Side-chain preferences of a nanobody directed at a HigA antidote protein

The surface covered by the binder is a largely helical face of a HigA-family addiction module antidote protein from unclassified Candidatus Rokubacteria. It combines nonpolar side chains with exposed acidic groups and short loops that offer backbone hydrogen bonds. The binder is a nanobody that meets this face with its three complementarity-determining regions (CDRs).

Target sequence: MKPRHPIHPGEILLEEFLRPAGLHQRQLAAKLGWTAAKLNELVKGKRGVTADSALDLAKALGTSPELWMNLQMMWDLRRAEIRRKAS

Starting nanobody: QVQLQESGGGLVQAGGSLRLSCAASGSTVDIRAMGWYRQAPGKLRELVAAIRGIGPPKYADSVKGRFTISRDNAKNTVYLQMNSLKAEDTAVYYCNARQLSYRGRYDYWGQGTQVTVSS

Predicted structure:
């Protein structure tokens, strides 16, 4: 199996949870106790997942919190690698 | 690794019922969805029913009102109750599980169980 490019946690949230369930961002934000802006920034890849956000997502979506933290960690590593190679 | 074990297939008269079961074992954390697909000879594998951790179950139009999918979360097991069976329901039925991880998205498949509906 070939290595895959890291996927932002927001992409997983959109493609694997929101779209398949037909769930609007506003509905999920309410369930999470988040502002609509916070959720939209995560979905758009403009905001990362903190440990507190990972716990909120896990509870609302029935996932492990580690899923979200590990997605964020791999994303951060890939971005740092790209940045260092461009220098 | 996720292993899927199907059971409940067999030969049944038209109008009858069967209940399929699929148990997931192994590394089962973050299985986001489980479901059933079927494949008749010479046809593409098609979705029959799927159940996710969020949102309602999904059904193919051809089985709505006749088939019901359910999940026992504690056992990582899904069931397909198939009522009012028709000859066109004859197929091999495959269980599917979709798992999320930081490395990607993985689909796992069972070996399949034959359902044959006779007139």
């Amino acid at each position: 199996m070939k290595p895959r490019h890291p996927i932002h946690p927001g992409e997983i949230l959109l493609e694997e949870f929101l779209r398949p369930a037909g769930l609007h961002q506003r509905q999920l934000a309410a369930k999470l106790g988040w502002t609509a802006a916070k959720l939209n920034e995560l979905v758009k890849g403009k905001r990362g997942v903190t440990a507190d956000s990972a716990l909120d997502l896990a509870k609302a979506l029935g996932t492990s919190p580690e899923l979200w933290m590990n997605l964020q960690m791999m994303w951060d590593l890939r971005r740092a690698e790209i940045r260092r190679k461009a220098s | 690794q996720v292993q899927l074990q199907e059971s409940g297939g067999g030969l049944v008269q038209a109008g009858g019922s069967l209940r399929l079961s699929c148990a997931a074992s192994g590394s089962t954390v973050d299985i986001r969805a489980m479901g059933w697909y079927r494949q008749a000879p010479g046809k593409l594998r098609e979705l029959v029913a799927a159940i996710r951790g969020i949102g309602p179950p999904k059904y193919a139009d051809s089985v709505k009102g006749r088939f019901t999918i359910s999940r026992d979360n504690a056992k990582n097991t899904v069931y397909l109750q198939m009522n009012s069976l028709k000859a066109e329901d004859t197929a091999v039925y495959y269980c599917n599980a979709r798992q999320l991880s930081y490395r990607g998205r993985y689909d796992y498949w069972g070996q399949g169980t034959q359902v044959t509906v006779s007139s």

Residues are numbered sequentially along each chain, not by an antibody scheme. Each trial is compared with the reference, the best design up to that point. All structures and outcomes described here are computed predictions, and none has been measured.

(1) D30P/Y106K gives a large predicted loss. In the starting design, Asp30 of CDR1 hydrogen-bonds to the side chain and backbone of target Ser64 and rests against Leu67, while binder Tyr106 has no stable contact. The variant cannot be placed reliably on the target. Proline cannot reproduce the aspartate's hydrogen bonds, which makes D30P the likelier cause, although it is not tested alone.

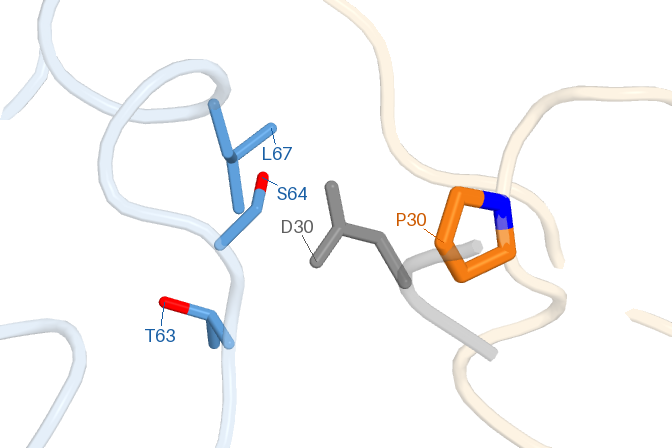
D30P beside target Thr63, Ser64 and Leu67, with the old side chain gray, the new one orange and target residues blue. Here and below, any dashes link polar atoms that lie close in one sampled model; a bond that most other predictions lack is treated as absent in the text.

(2) G55S ranks lower than the reference. Serine at this CDR2 position only grazes target Ala21, as glycine does, so local contacts do not explain the result. Elsewhere, binder Arg32 loses its interactions with target Glu16, and binder Arg52 gains a salt bridge to that glutamate, suggesting that the loops shift when the flexible glycine is replaced.

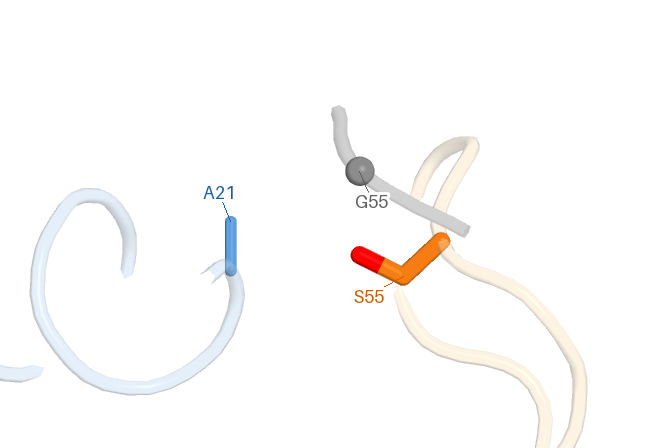
G55S beside target Ala21.

(3) S101A/R105L is predicted to be severely damaging. In CDR3, Ser101 only brushes target Leu67 and Leu71, whereas Arg105 forms salt bridges with target Glu11 and Glu16. No dependable complex emerges for the variant. Removing a positive charge from this acidic patch is a plausible cause, though the mutations are not separated.

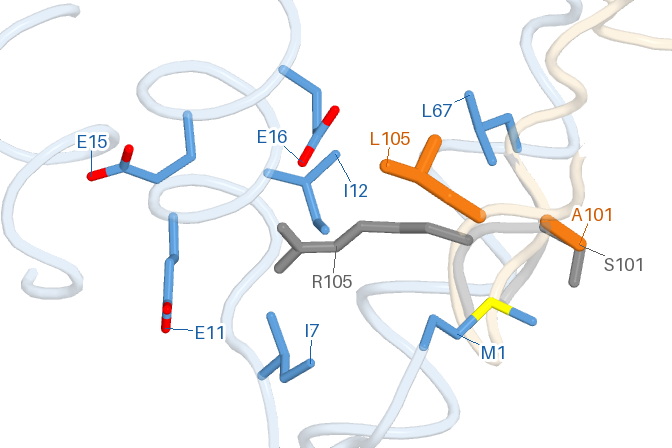
S101A/R105L with target residues including Glu11, Glu16 and Leu67.

(4) R32A/R52F produces a predicted gain and becomes the reference. Binder Ala32 gives up the arginine's salt bridge and backbone hydrogen bond to target Glu16 but still touches Phe17. Binder Phe52 exchanges a hydrogen bond to the backbone of target Pro20 for nonpolar contact spanning Pro20 and Ala21. Binder Ile54 also reaches target Lys31, while binder Arg105 loses its bridge to target Glu11. Together the mutations suggest that nonpolar side chains suit this patch better than arginines, which are costly to withdraw from water.

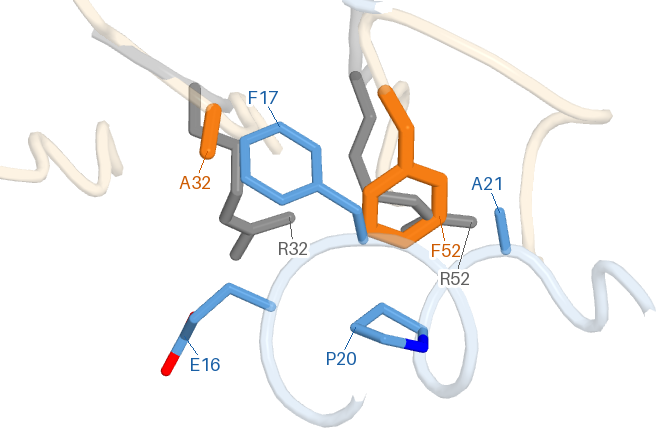
R32A/R52F with target Glu16, Phe17, Pro20 and Ala21.

(5) For Y102M/R105Y, the predicted effect is negative. Binder Met102 retains target Asn70 and Met74 but misses Leu71, which the tyrosine reaches. Binder Tyr105 lies against target Lys2 and Glu16 without the former salt bridge. A new contact between binder Tyr106 and target Met1 apparently fails to compensate.

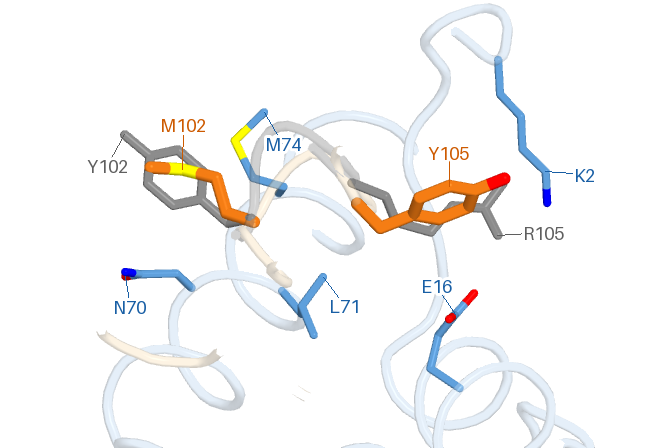
Y102M/R105Y with target Lys2, Glu16, Asn70, Leu71 and Met74.

(6) The I54M/S101P variant is expected to be a much weaker binder. Binder Ile54 sits among target Leu23, Lys31 and Leu61, while binder Ser101 is marginal to the interface. The variant's placement is too uncertain for contacts to be assigned. Flexible methionine may fit the site poorly, or proline may distort CDR3.

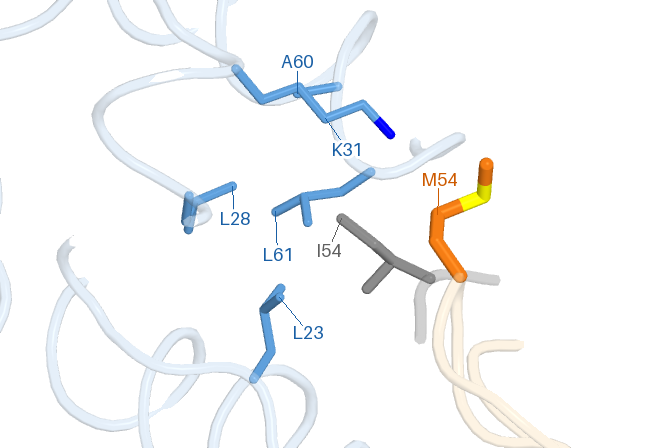
I54M among target Leu23, Leu28, Lys31, Ala60 and Leu61.

(7) V29G/F52M/L100Q/Y102R ranks far lower. Binder Gly29 loses a faint contact with target Ser64, but binder Met52, Gln100 and Arg102 keep their predecessors' partners, and Gln100 adds target Ile12. The explanation may therefore lie in chemistry: a polar amide now faces target Phe17 and Leu67, and a charge lies beside Leu71 and Met74.

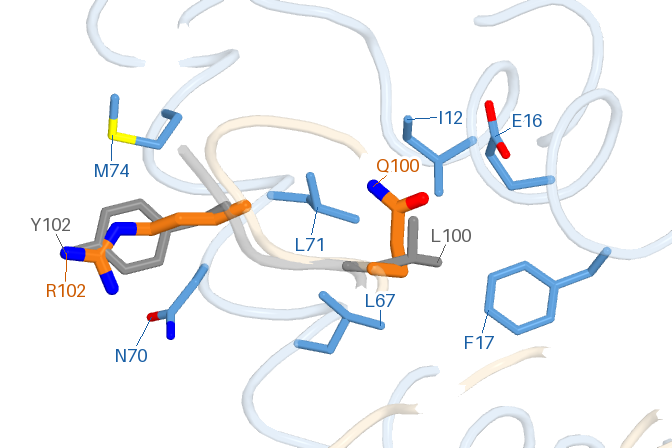
L100Q/Y102R with target residues including Ile12, Phe17, Leu67, Leu71 and Met74.

(8) With D30N/S101G/Y102N/R105Y, the predicted loss is large. Binder Asn30 preserves the hydrogen bonds to target Ser64, and binder Gly101 remains peripheral. However, binder Asn102 no longer reaches target Leu71, and binder Tyr105 trades the salt bridge with target Glu16 for contact with Pro3 and Ile7. These losses resemble those of trial 5 and tentatively implicate the same positions.

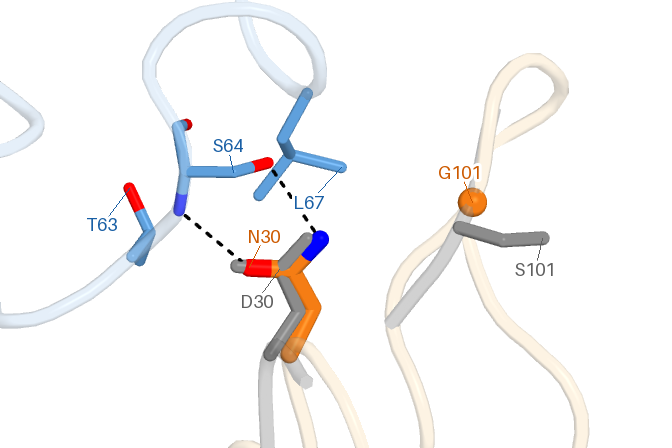
D30N/S101G with target Thr63, Ser64 and Leu67.

(9) G53Y is predicted to be advantageous and is carried forward. Glycine at this CDR2 position scarcely meets target Leu61, whereas tyrosine extends across Ala60, Leu61 and Gly62, where a target helix runs into a loop. The benefit belongs to this single mutation, and probably comes from the ring covering surface that was left open.

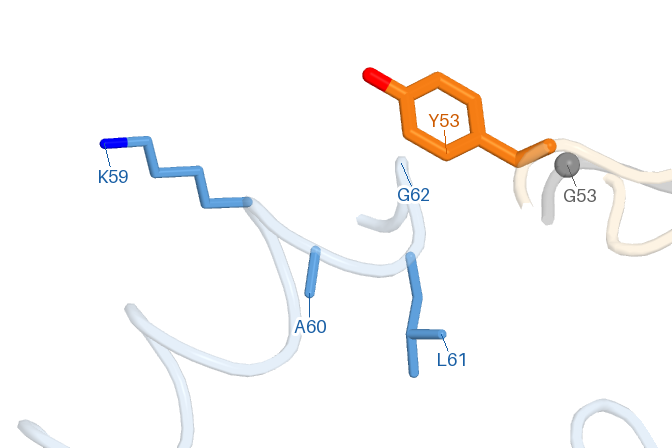
G53Y with target Lys59, Ala60, Leu61 and Gly62.

(10) R98H/L100F has a strongly negative predicted effect. Binder His98 offers target Glu16 a hydrogen bond in place of arginine's salt bridge. Binder Phe100 meets target Ile12 and Leu71 but leaves Phe17 and Leu67. Lost charge pairing, excess bulk or both may outweigh a new hydrogen bond from binder Lys58 to the backbone of target Pro20.

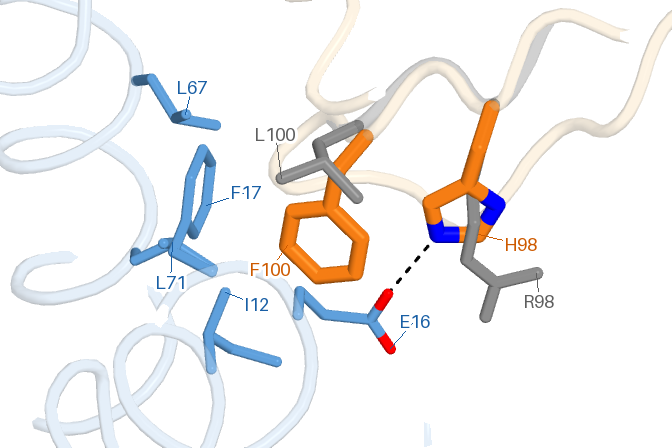
R98H/L100F with target Ile12, Glu16, Phe17, Leu67 and Leu71.

(11) L100E/Y102F is predicted to be highly damaging. No reliable binding arrangement is found, so only the old contacts offer guidance. Binder Leu100 lies against target Glu16, Phe17 and Leu67, where a glutamate would face both a like charge and nonpolar neighbours. This seems more disruptive than removing the hydroxyl of binder Tyr102, but either may contribute.

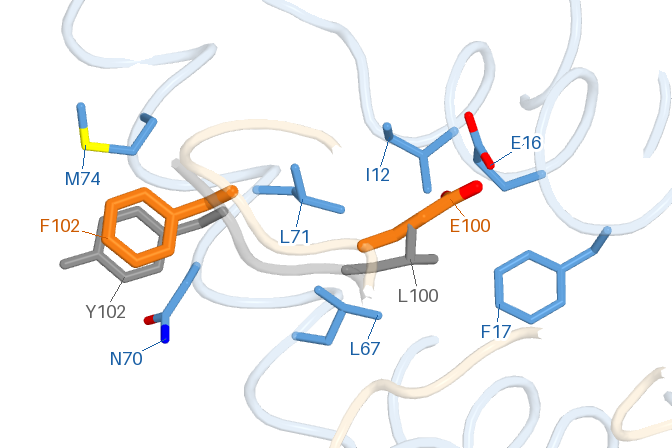
L100E/Y102F with target residues including Glu16, Phe17, Leu67, Asn70 and Met74.

(12) I54L is predicted to be tolerated, ranking about level with the reference, which stays unchanged. Leucine contacts target Leu23 and Lys31 just as isoleucine does, consistent with a site that accepts either branching pattern in an aliphatic side chain of this size.

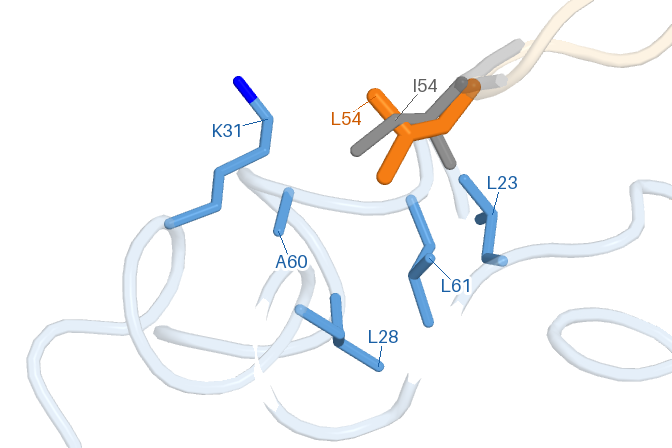
I54L among target Leu23, Leu28, Lys31, Ala60 and Leu61.

(13) V29D/Y53F/I54L/L100V ranks higher and replaces the reference. Binder Asp29 has no steady partner, and Phe53 keeps the tyrosine's contacts, suggesting that the hydroxyl is dispensable. Binder Leu54 adds target Leu61, while the smaller Val100 exchanges target Phe17 for Ile12. Elsewhere, binder Lys58 hydrogen-bonds to the backbone of target Pro20, and binder Arg105 gains contact with target Ile12. The interface may settle more closely as a whole, but no individual mutation can be credited.

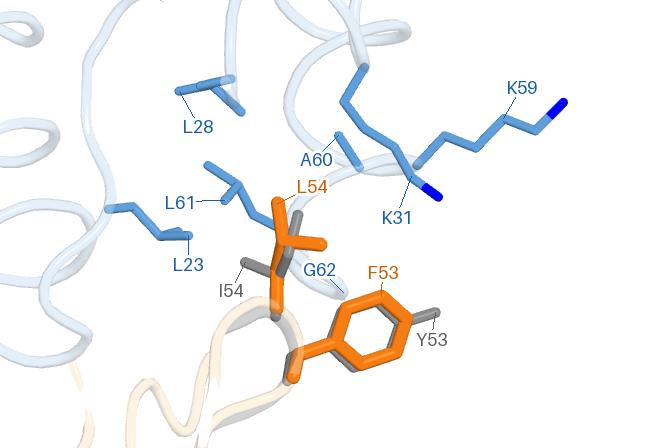
Y53F/I54L with target residues including Leu23, Lys31, Ala60, Leu61 and Gly62.

(14) G55S/P56I/K58L/R98H brings a predicted loss. Binder Ile56 makes fuller contact with target Ala21, but binder Ser55 has no stable partner and Leu58 cannot hydrogen-bond to target Pro20. Binder His98 again reduces the salt bridge with target Glu16 to a hydrogen bond. Binder Phe53 also shifts from target Ala60 and Gly62 toward Phe17 and Leu23, and binder Leu54 loses that leucine. Both the weakened polar contacts and the rearranged CDR2 may be responsible.

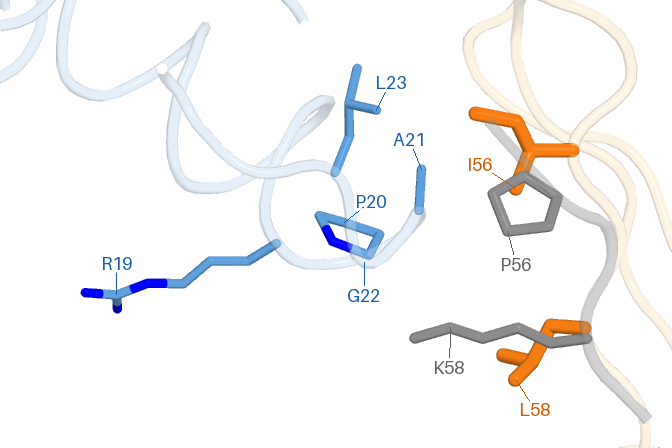
P56I/K58L with target Arg19, Pro20, Ala21, Gly22 and Leu23.

(15) A32Y/L54I is expected to yield a far weaker binder. Although binder Tyr32 adds a hydrogen bond to target Glu16, binder Val100 loses contact with that residue, and binder Ile54 loses target Leu61. Since isoleucine and leucine are nearly equivalent in trial 12, crowding by the tyrosine is the more probable cause, though the background has since changed.

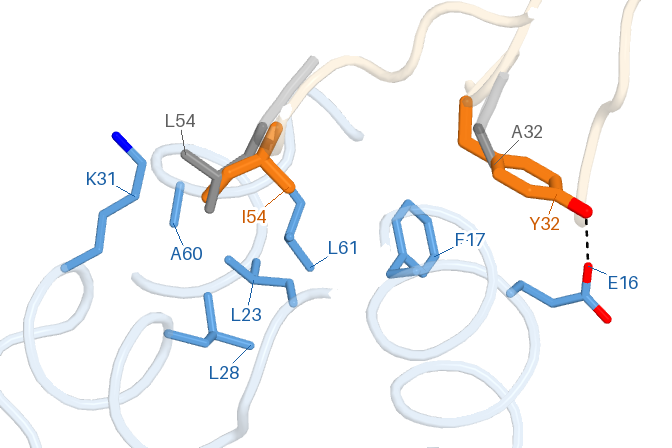
A32Y/L54I with target residues including Glu16, Phe17, Leu23, Lys31 and Leu61.

(16) L54P/S101A/Y102K/R103L ranks far below the reference. Binder Pro54 retains only target Leu61, and its neighbour Phe53 loses target Ala60, Leu61 and Gly62, as if proline had bent CDR2 away. In CDR3, Ala101 stays marginal, Lys102 misses target Leu71, and Leu103 lacks the hydrogen bond that the Arg103 backbone makes to target Arg4. The damage may thus arise in both loops.

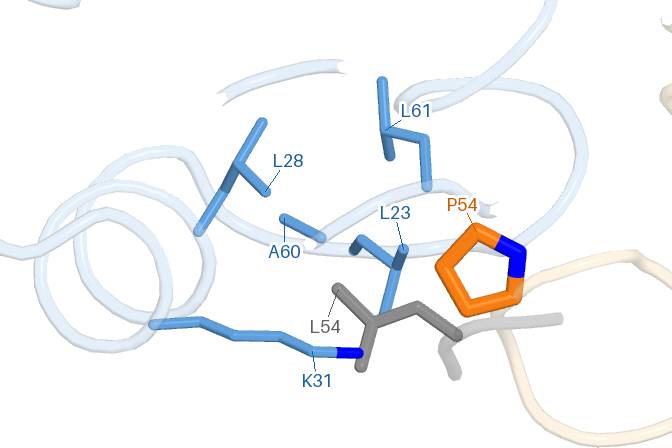
L54P among target Leu23, Leu28, Lys31, Ala60 and Leu61.

(17) For D30S/F53V, the predicted effect is strongly negative. Binder Ser30 touches target Thr63 but forfeits the hydrogen bonds to Ser64 and the contact with Leu67. Binder Val53 reaches only target Leu61. Each replacement appears too short to span the surface its predecessor covers.

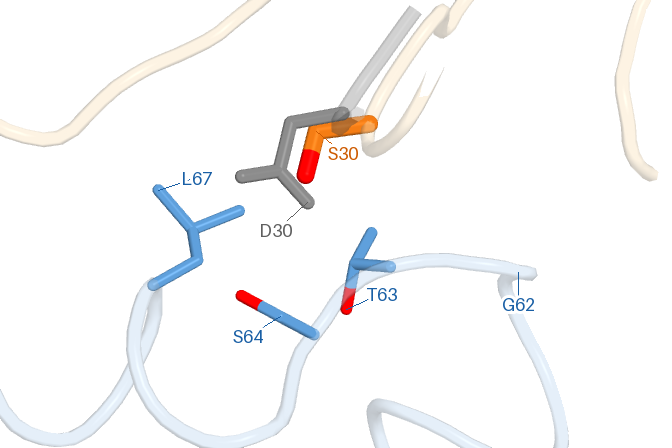
D30S with target Gly62, Thr63, Ser64 and Leu67.

(18) D30Y/K58M results in a large predicted loss. The variant has no trustworthy position on the target. The mutations remove the binder's carboxylate that engages target Ser64 and its amino group that engages target Pro20, and the bulky tyrosine may also obstruct the approach of CDR1.

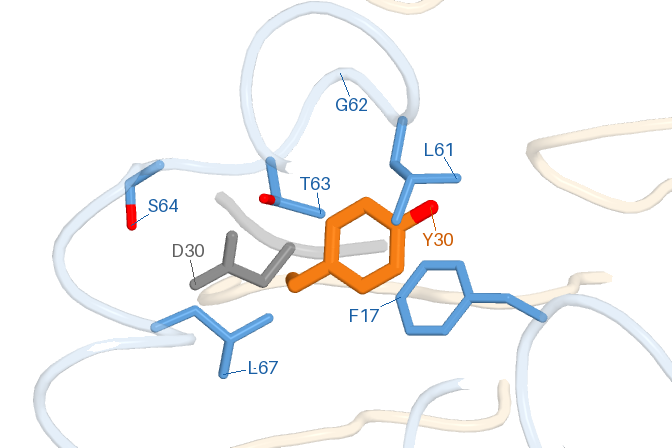
D30Y with target residues including Thr63, Ser64 and Leu67.

The best design is that of trial 13, which carries V29D/R32A/R52F/G53F/I54L/L100V relative to the start. It ranks far higher than the starting nanobody, and its interface is predicted with confidence.

Final nanobody: QVQLQESGGGLVQAGGSLRLSCAASGSTDDIAAMGWYRQAPGKLRELVAAIFFLGPPKYADSVKGRFTISRDNAKNTVYLQMNSLKAEDTAVYYCNARQVSYRGRYDYWGQGTQVTVSS

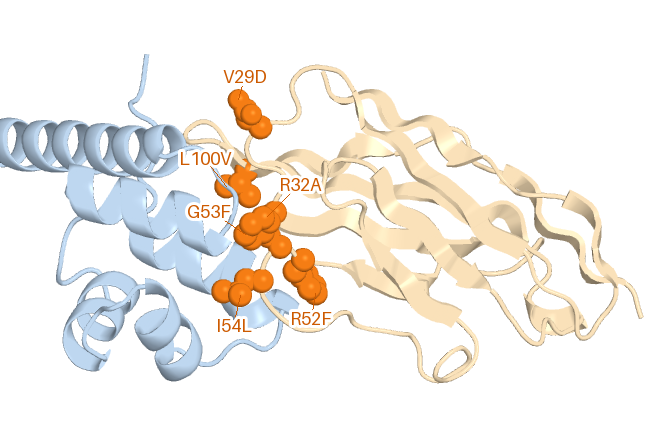
The final complex, with the target pale blue, the binder pale orange and side chains that differ from the start shown as orange spheres.

Against this target, the predictions favor a nonpolar CDR2 surface: phenylalanine at 52 over target Pro20 and Ala21, an aromatic ring at 53 over target Ala60 to Gly62, and leucine or isoleucine at 54 beside target Leu23 and Lys31. They also favor a small residue at binder position 32, valine or leucine at 100, and tyrosine at 102 against target Asn70, Leu71 and Met74. The preferred polar anchors are binder Asp30 for target Ser64, binder Lys58 for the backbone of target Pro20, and binder Arg98 and Arg105 for target Glu16. Only the gain from a ring at 53 is isolated by a single mutation, so most of these preferences are inferred from combinations. With that reservation, the predictions argue against losing these anchors, replacing Gly55 with serine, introducing proline at 30, 54 or 101, and placing a polar, acidic or aromatic side chain at 100.